The starting design is a 94-residue helical minibinder that lays its third helix across a bacterial target, the UPF0102 protein SAMN05660649_01590.

Target sequence: MSQQRRSLGIQGEDIAAQYLQKKGLVILERNFRCRLGEIDIIARDGDCLVFIEVKTRSSDRFGLAQDSITRQKIYKVRRLAQAYLAQRSFSGLNVRFDVVAVNSAREIKVTHIENAF

Starting design: DPITEEDTEILRNLIRYILRYQLRDFSKNNVEHSVRQVKSDEDAFAYLEVQVELLQDDFSEEELERYGELIVKFMENGKLHSLLMEVFEEEINQ

This is the structural model for those sequences.
């Protein structure tokens, strides 16, 4: 992956994190990895623990977004979420899986899709 | 390029399939919350892109290419969000 493409992906995640913070979510983890998989952002939204995939796009073409969200990825993220909860004292929280789409093709646009997966 | 009745029916059927899948796996309140946060053609594009990628194994490559073309066509005509909401209202009021 080129340096420009890596920079755009990192910029997209930073934009997503800032957007979520402005909405009142508390960022707990970024780029969390374990044996079960990885997730871009883990945040808290009141009583809800939110696992967030960030999708970045630099063109207007459909289906060209990076980091496709497949059924296999969803399965891994759900298992990761179970492990994360088991290692921490987050009893009583609901769990939600969101996507934040960042489009930088023209001007930066952010779409937060709650309960996306 | 004008939107035809065939274009509309194809994309309407895709949206219906997506929403029925969502309604099987999630509560009606969660689906409604997710869809009602879609406020623009750009939001609708992002929403549908995620949902089509999730369900991509349910469709042939030809279908996926056609859906992608139609989603872009409706967005460029300013009609993607309105179609999504029209189908959504039909599905939740059944």
């Amino acid at each position: 992956m080129s340096q420009q493409r890596r920079s755009l992906g990192i910029q997209g995640e930073d934009i997503a994190a800032q957007y979520l913070q402005k909405k009142g979510l508390v960022i707990l983890e970024r780029n969390f990895r374990c044996r079960l998989g990885e997730i871009d952002i883990i945040a808290r939204d009141g009583d809800c623990l939110v696992f967030i995939e960030v999708k970045t796009r630099s063109s207007d073409r459909f289906g060209l977004a990076q980091d496709s969200i497949t059924r296999q990825k969803i399965y891994k993220v759900r298992r990761l979420a179970q492990a994360y909860l088991a290692q921490r004292s987050f009893s009583g929280l609901n769990v939600r899986f969101d996507v934040v789409a960042v489009n930088s093709a023209r001007e930066i646009k952010v779409t937060h899709i709650e309960n996306a997966f | 390029d004008p939107i035809t009745e065939e274009d509309t029916e194809i994309l309407r059927n895709l949206i219906r399939y997506i929403l029925r899948y969502q309604l099987r796996d999630f509560s009606k309140n969660n689906v409604e919350h997710s869809v009602r946060q879609v406020k623009s053609d750009e939001d609708a594009f992002a929403y549908l892109e995620v949902q089509v990628e999730l369900l991509q194994d349910d469709f042939s490559e030809e279908e996926l290419e056609r859906y992608g073309e139609l989603i872009v066509k409706f967005m460029e005509n300013g009609k993607l969000h309105s179609l999504l909401m029209e189908v959504f209202e039909e599905e939740i009021n059944q």

Helix 3 covers the target's strand residues K55, V99, T111 and I113 and reaches its loop residue F62 and helical R71. The binder's helix 2 runs beside target E114 and N115, while helix 4 also meets F62. All structures and effects here are computed, not measured, and rest on how a predictive model rates each interface. Each design is built on the best so far, called the reference, and compared with it.

Problem: Binder L55, in helix 3, only grazes target R71. What does L55P do?

Solution: Predicted binding is much weaker, and the binder cannot be placed reliably. Proline lacks the backbone hydrogen that a helix needs, so it probably distorts the main binding helix.

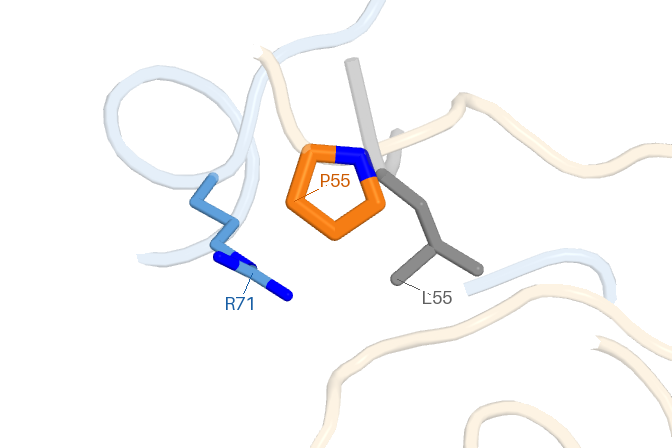
L55P is overlaid on the reference pose near target R71, with the old side chain gray, the new one orange and the target residue blue. These views use one predicted model apiece and draw its polar contacts as dashes; the text counts only contacts that most of the models share.

Problem: Binder H33, in helix 2, hydrogen-bonds to target E114, and F45, in helix 3, rests against target R57 and F62. How does H33R/F45E fare?

Solution: The predicted effect is negative. R33 forms a salt bridge with target E114, as E45 does with target R57. These may not repay the lost aromatic packing, or the placement of R33 near the target's like-charged R96.

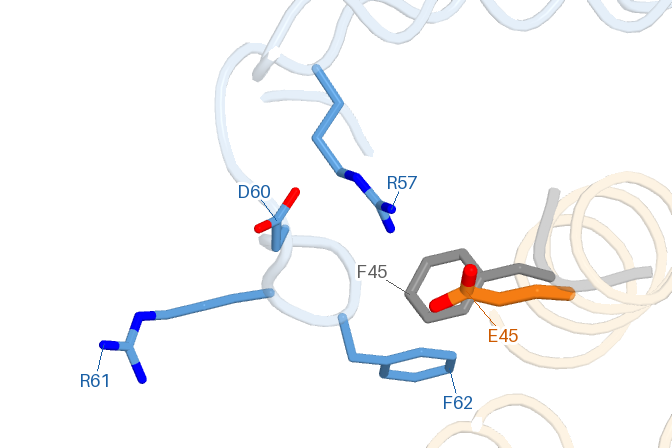
F45E is shown with target R57, D60, R61 and F62.

Problem: Binder Q37, in helix 2, hydrogen-bonds to target E114, while E42, in helix 3, lies against target K109. What follows from Q37M/E42R?

Solution: Predicted binding is essentially unchanged, so the reference stays. M37 touches E114 without the hydrogen bond, R42 pairs with target D60, and binder Q56 gains a hydrogen bond to target S68. Gains and losses may cancel.

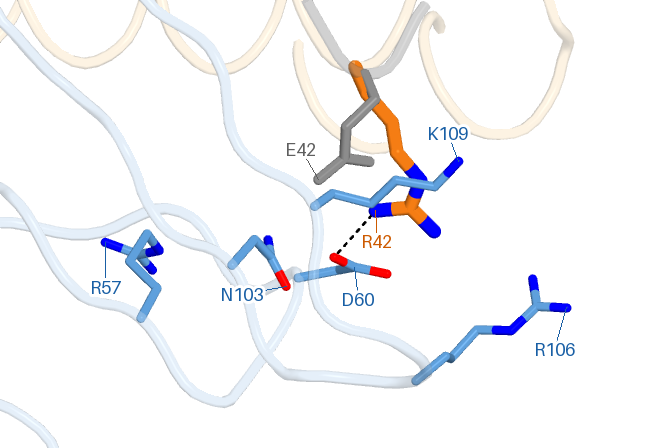
E42R appears among target R57, D60, N103, R106 and K109.

Problem: Binder Y21, in helix 1, brushes target R71, and F45 covers target R57 and F62. What happens with Y21D/F45Q?

Solution: There is a large predicted loss. D21 forms a salt bridge with R71, but Q45 merely skims target D60, and hydrogen bonds to target E114 and G63 disappear. Removing the aromatic ring is again a plausible cause, though neither design isolates it.

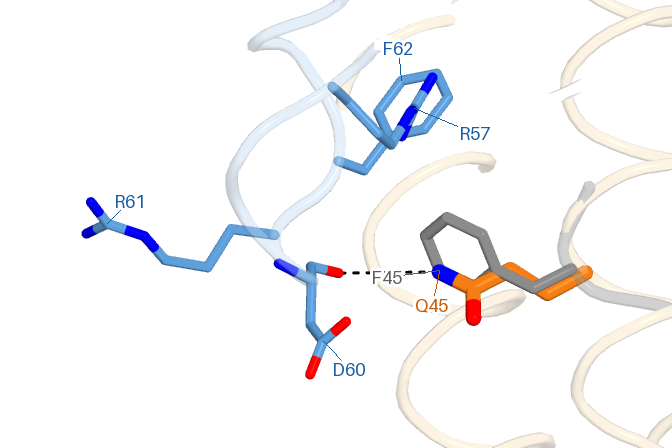
F45Q is drawn beside target R57, D60, R61 and F62.

Problem: Binder S34, in helix 2, hydrogen-bonds to the backbone of target E114. How does S34M compare?

Solution: The modelled interaction gets weaker. M34 reaches target I113, but the hydrogen bond goes, along with neighboring packing against target E114 and N115. The small serine probably lets helix 2 sit closer.

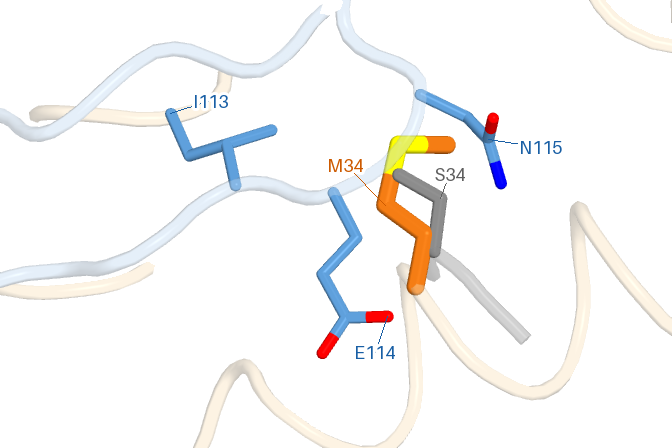
S34M is shown with target I113, E114 and N115.

Problem: Binder L48, in helix 3, has only marginal contact with target F62. What does L48R change?

Solution: It is predicted to impair binding severely. R48 is just as peripheral, yet the binder loses contacts elsewhere with target K55, R71 and E114. The leucine may support the binder's own fold in a way a charged residue cannot.

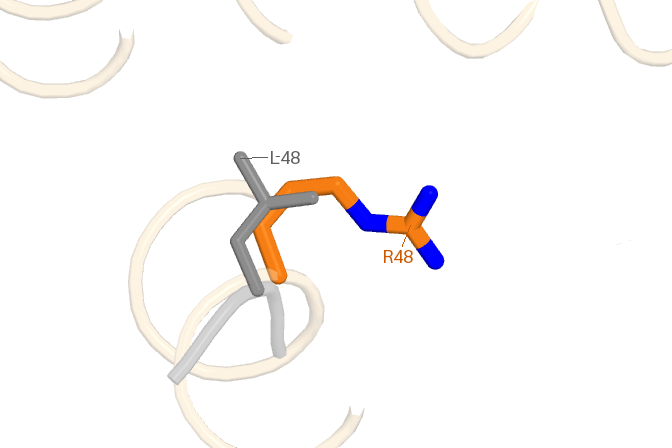
L48R is shown with no target residue near enough to draw.

Problem: Binder E49 and V52, in helix 3, both touch target F62, and E49 hydrogen-bonds to the backbone of target G63. What comes of E49W/V52Y?

Solution: The predicted effect is neutral, and neither replacement is kept. W49 adds contact with target K55 and R57, and Y52 with target G63 and L64, while binder V50 leaves K55. Covering more surface need not mean a better fit.

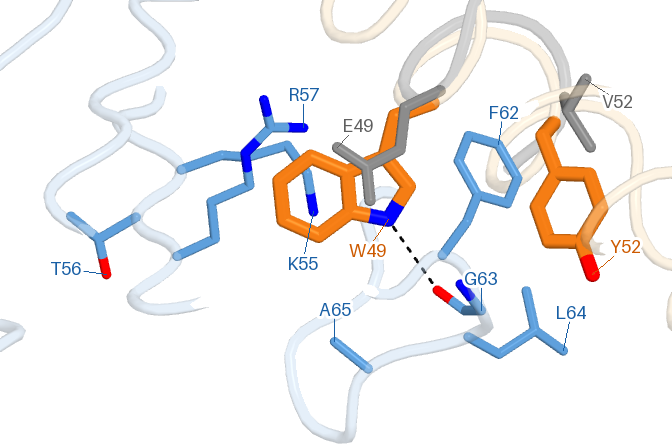
E49W/V52Y appears with target K55, T56, R57, F62, G63, L64 and A65.

Problem: Binder E49 therefore still sits against target F62 and G63. What about E49R?

Solution: Predicted binding is far weaker. R49 hydrogen-bonds to the backbone of target S59, D60 and R61 but lies close to target R57, and binder E53 switches its salt bridge from target K55 to R57. The added positive charge likely upsets this basic patch.

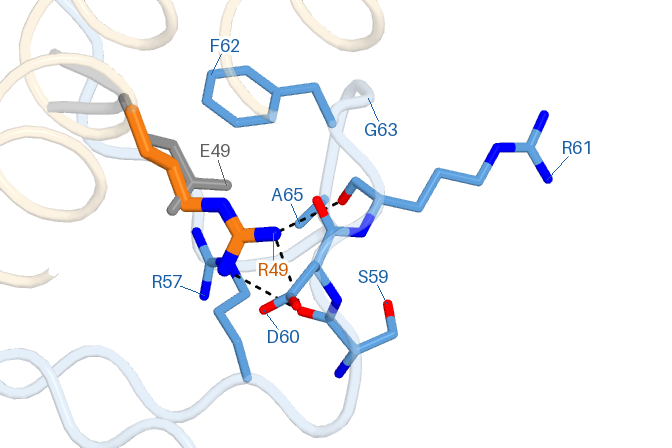
E49R is drawn among target R57, S59, D60, R61, F62, G63 and A65.

Problem: Binder G68, in helix 4, scarcely reaches target F62. What is the effect of G68Q?

Solution: The modelled interaction holds steady, and the reference stands. Q68 now leans on F62, but that extra contact seems to be worth little.

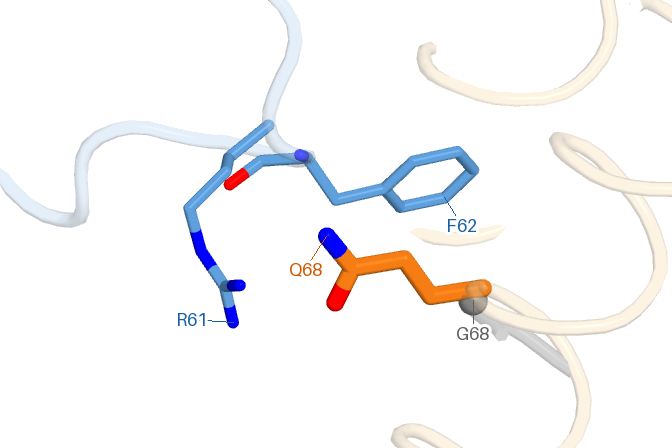
G68Q is shown beside target R61 and F62.

Problem: With binder S34 bonded to the backbone of target E114 and G68 at the fringe of target F62, how does S34D/G68N fare?

Solution: The predicted loss is large, and no dependable pose remains to explain it. Aspartate normally cannot donate a hydrogen bond as serine does and might repel E114, but G68N could also contribute.

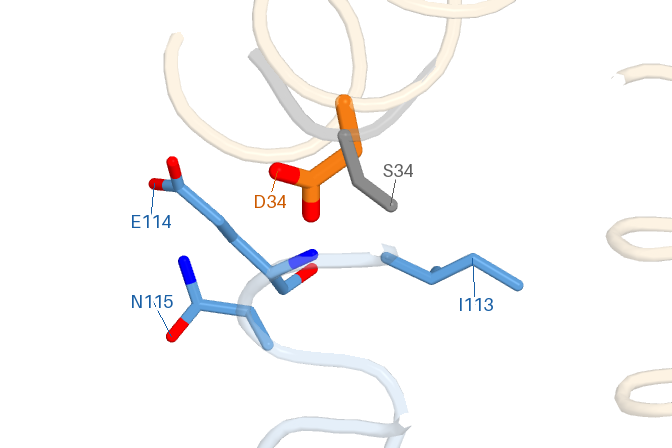
S34D appears with target I113, E114 and N115.

Problem: Binder Q37 hydrogen-bonds to target E114, and D58, in helix 3, forms a salt bridge with target R71. What does Q37H/D58W do?

Solution: The pair is predicted to impair binding. H37 hardly meets E114, W58 finds no lasting partner, and binder L54 loses contact with R71. Giving up polar links on both sides of the site probably accounts for this.

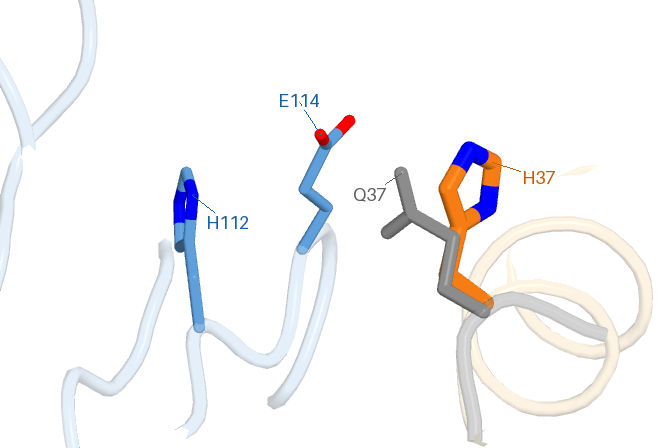
Q37H is drawn with target H112 and E114.

Problem: Binder I71, in helix 4, presses against target F62. How does I71R compare?

Solution: Predicted binding is weaker. The new arginine makes little contact with F62, and binder V52 also parts from that ring. Isoleucine likely helps hold a nonpolar cradle around it.

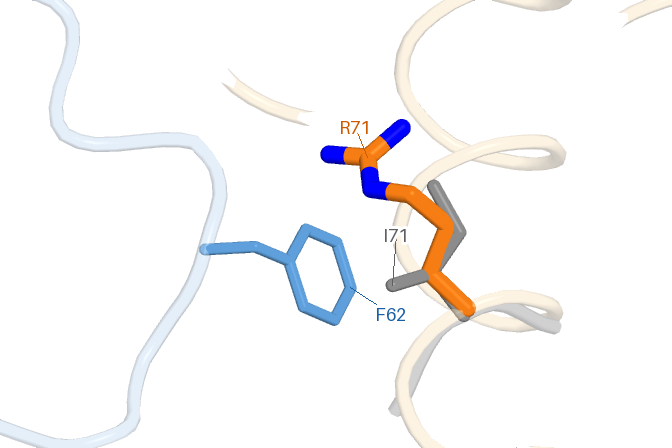
I71R is shown next to target F62.

Problem: Binder V52 lies against the same target F62. What happens with V52F?

Solution: The predicted effect is negative. F52 still meets F62, while binder L54 shifts from target R71 to I69. The contacts give no clear reason, and size alone is doubtful, since tyrosine is tolerated here alongside E49W.

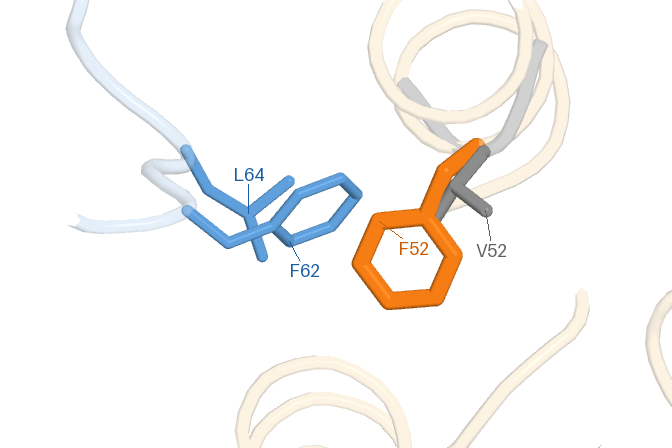
V52F appears beside target F62 and L64.

Problem: Binder S40, in the loop before helix 3, has no persistent target contact. What follows from S40D?

Solution: Predicted binding is stronger, and this design becomes the reference. D40 forms a salt bridge with target K109, and binder D43 now does too. An acidic cluster appears to suit this lysine, without sacrificing an existing contact.

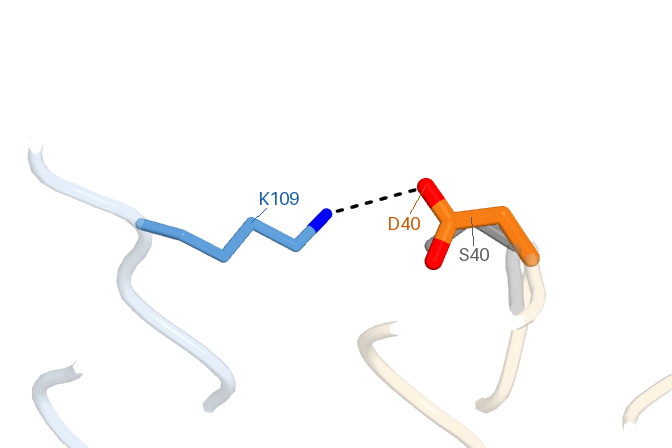
S40D is shown with target K109.

Problem: Binder D25, in helix 1, has no regular target partner. L54, in helix 3, touches target R71 and I74 and shares a backbone hydrogen bond with target I69. What does D25Q/L54I do?

Solution: It brings a predicted gain, and both replacements join S40D in the reference. I54 keeps the backbone bond and nestles against I69 and I74, while Q25 stays off the target. The branched isoleucine may fit this nonpolar patch better, although D25Q is not tested separately.

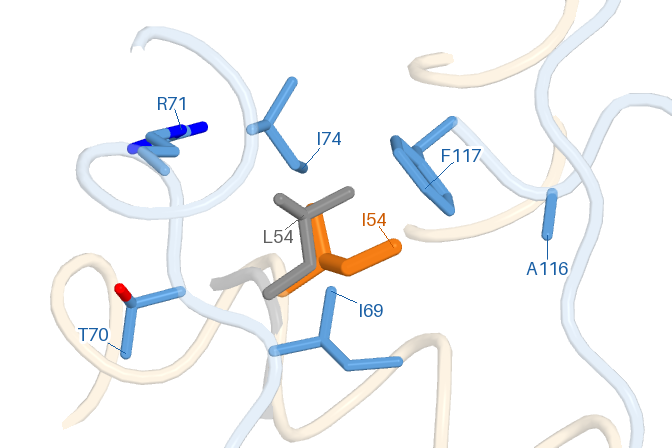
L54I is drawn among target I69, T70, R71, I74, A116 and F117.

Problem: Binder I54 now contacts target I69 and I74, and D58 pairs with target R71. How does I54Y/D58E fare?

Solution: The modelled interaction gets weaker. E58 preserves the salt bridge, but Y54 lies against R71 and I74, losing both the packing and the backbone bond with I69. The ring may be too bulky to let the backbones meet.

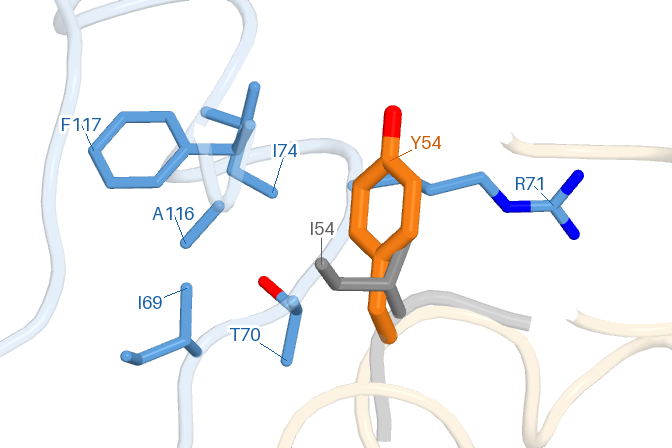
I54Y appears with target I69, T70, R71, I74, A116 and F117.

Problem: Neither binder V38, in a loop, nor M75, in helix 4, consistently touches the target. What comes of V38L/M75K?

Solution: The pair is predicted to improve binding and enters the reference. K75 forms a salt bridge with target D60, L38 grazes target T111, and binder Q51 regains a hydrogen bond to the backbone of target A116. The new charge pair plausibly helps, despite binder E42 now lying near D60, but the credit cannot be divided.

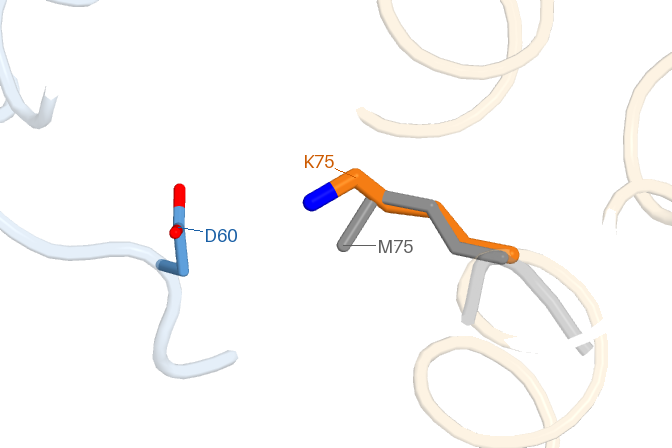
M75K is shown beside target D60.

Problem: Binder F26, in the loop after helix 1, rests on target N115 and F117. What is the effect of F26N?

Solution: Predicted binding stays about level, so the reference keeps F26. N26 only brushes target R78 and F117, and binder K75 loses its salt bridge. Binder N30 and S34 gain contacts with N115, which may compensate.

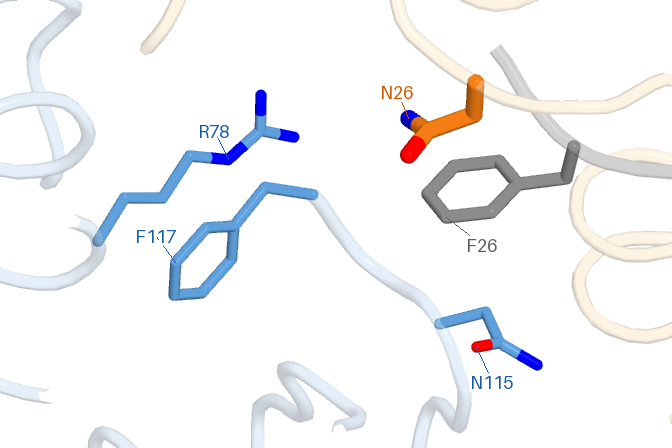
F26N is drawn with target R78, N115 and F117.

The best design overall carries D25Q/V38L/S40D/L54I/M75K, and its predicted binding is much stronger than that of the start.

Final design: DPITEEDTEILRNLIRYILRYQLRQFSKNNVEHSVRQLKDDEDAFAYLEVQVEILQDDFSEEELERYGELIVKFKENGKLHSLLMEVFEEEINQ

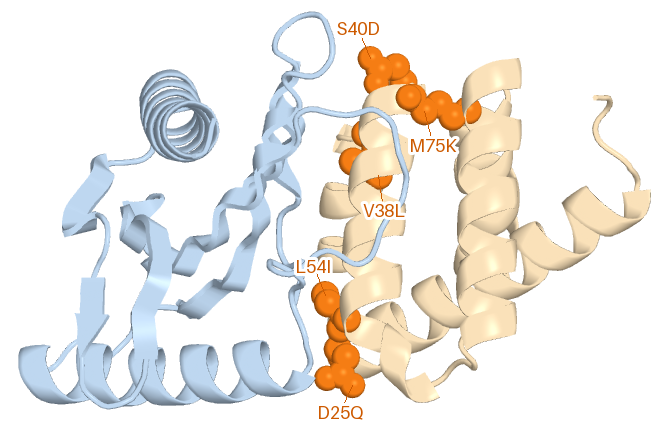
The whole final complex shows the target in pale blue, the binder in pale orange and the side chains that differ from the start as orange spheres.

Against this target, the predictions favor an intact helix 3 with a nonpolar contact face. Binder F45, V52 and I71 surround target F62, binder Y47 and V50 cover target I113, and a branched aliphatic residue at binder position 54 fits target I69 and I74 while allowing a backbone hydrogen bond.

Around that face they favor complementary charges: acids at binder positions 40 and 43 for target K109, at 49 for R57, at 53 for K55 and at 58 for R71, and a lysine at 75 for D60. Of the added charges, only D40 is tested alone. Along target E114 they favor a small hydrogen-bonding residue at binder position 34, flanked by polar H33 and Q37. Binder positions 26 and 42 appear more flexible.

The predictions argue against proline in helix 3, arginine at binder positions 48, 49 or 71, and designs that give up the ring of F45 or the hydroxyl of S34. Extra bulk around target F62 brings no predicted benefit, whereas pairing a target charge from a previously unused binder position can.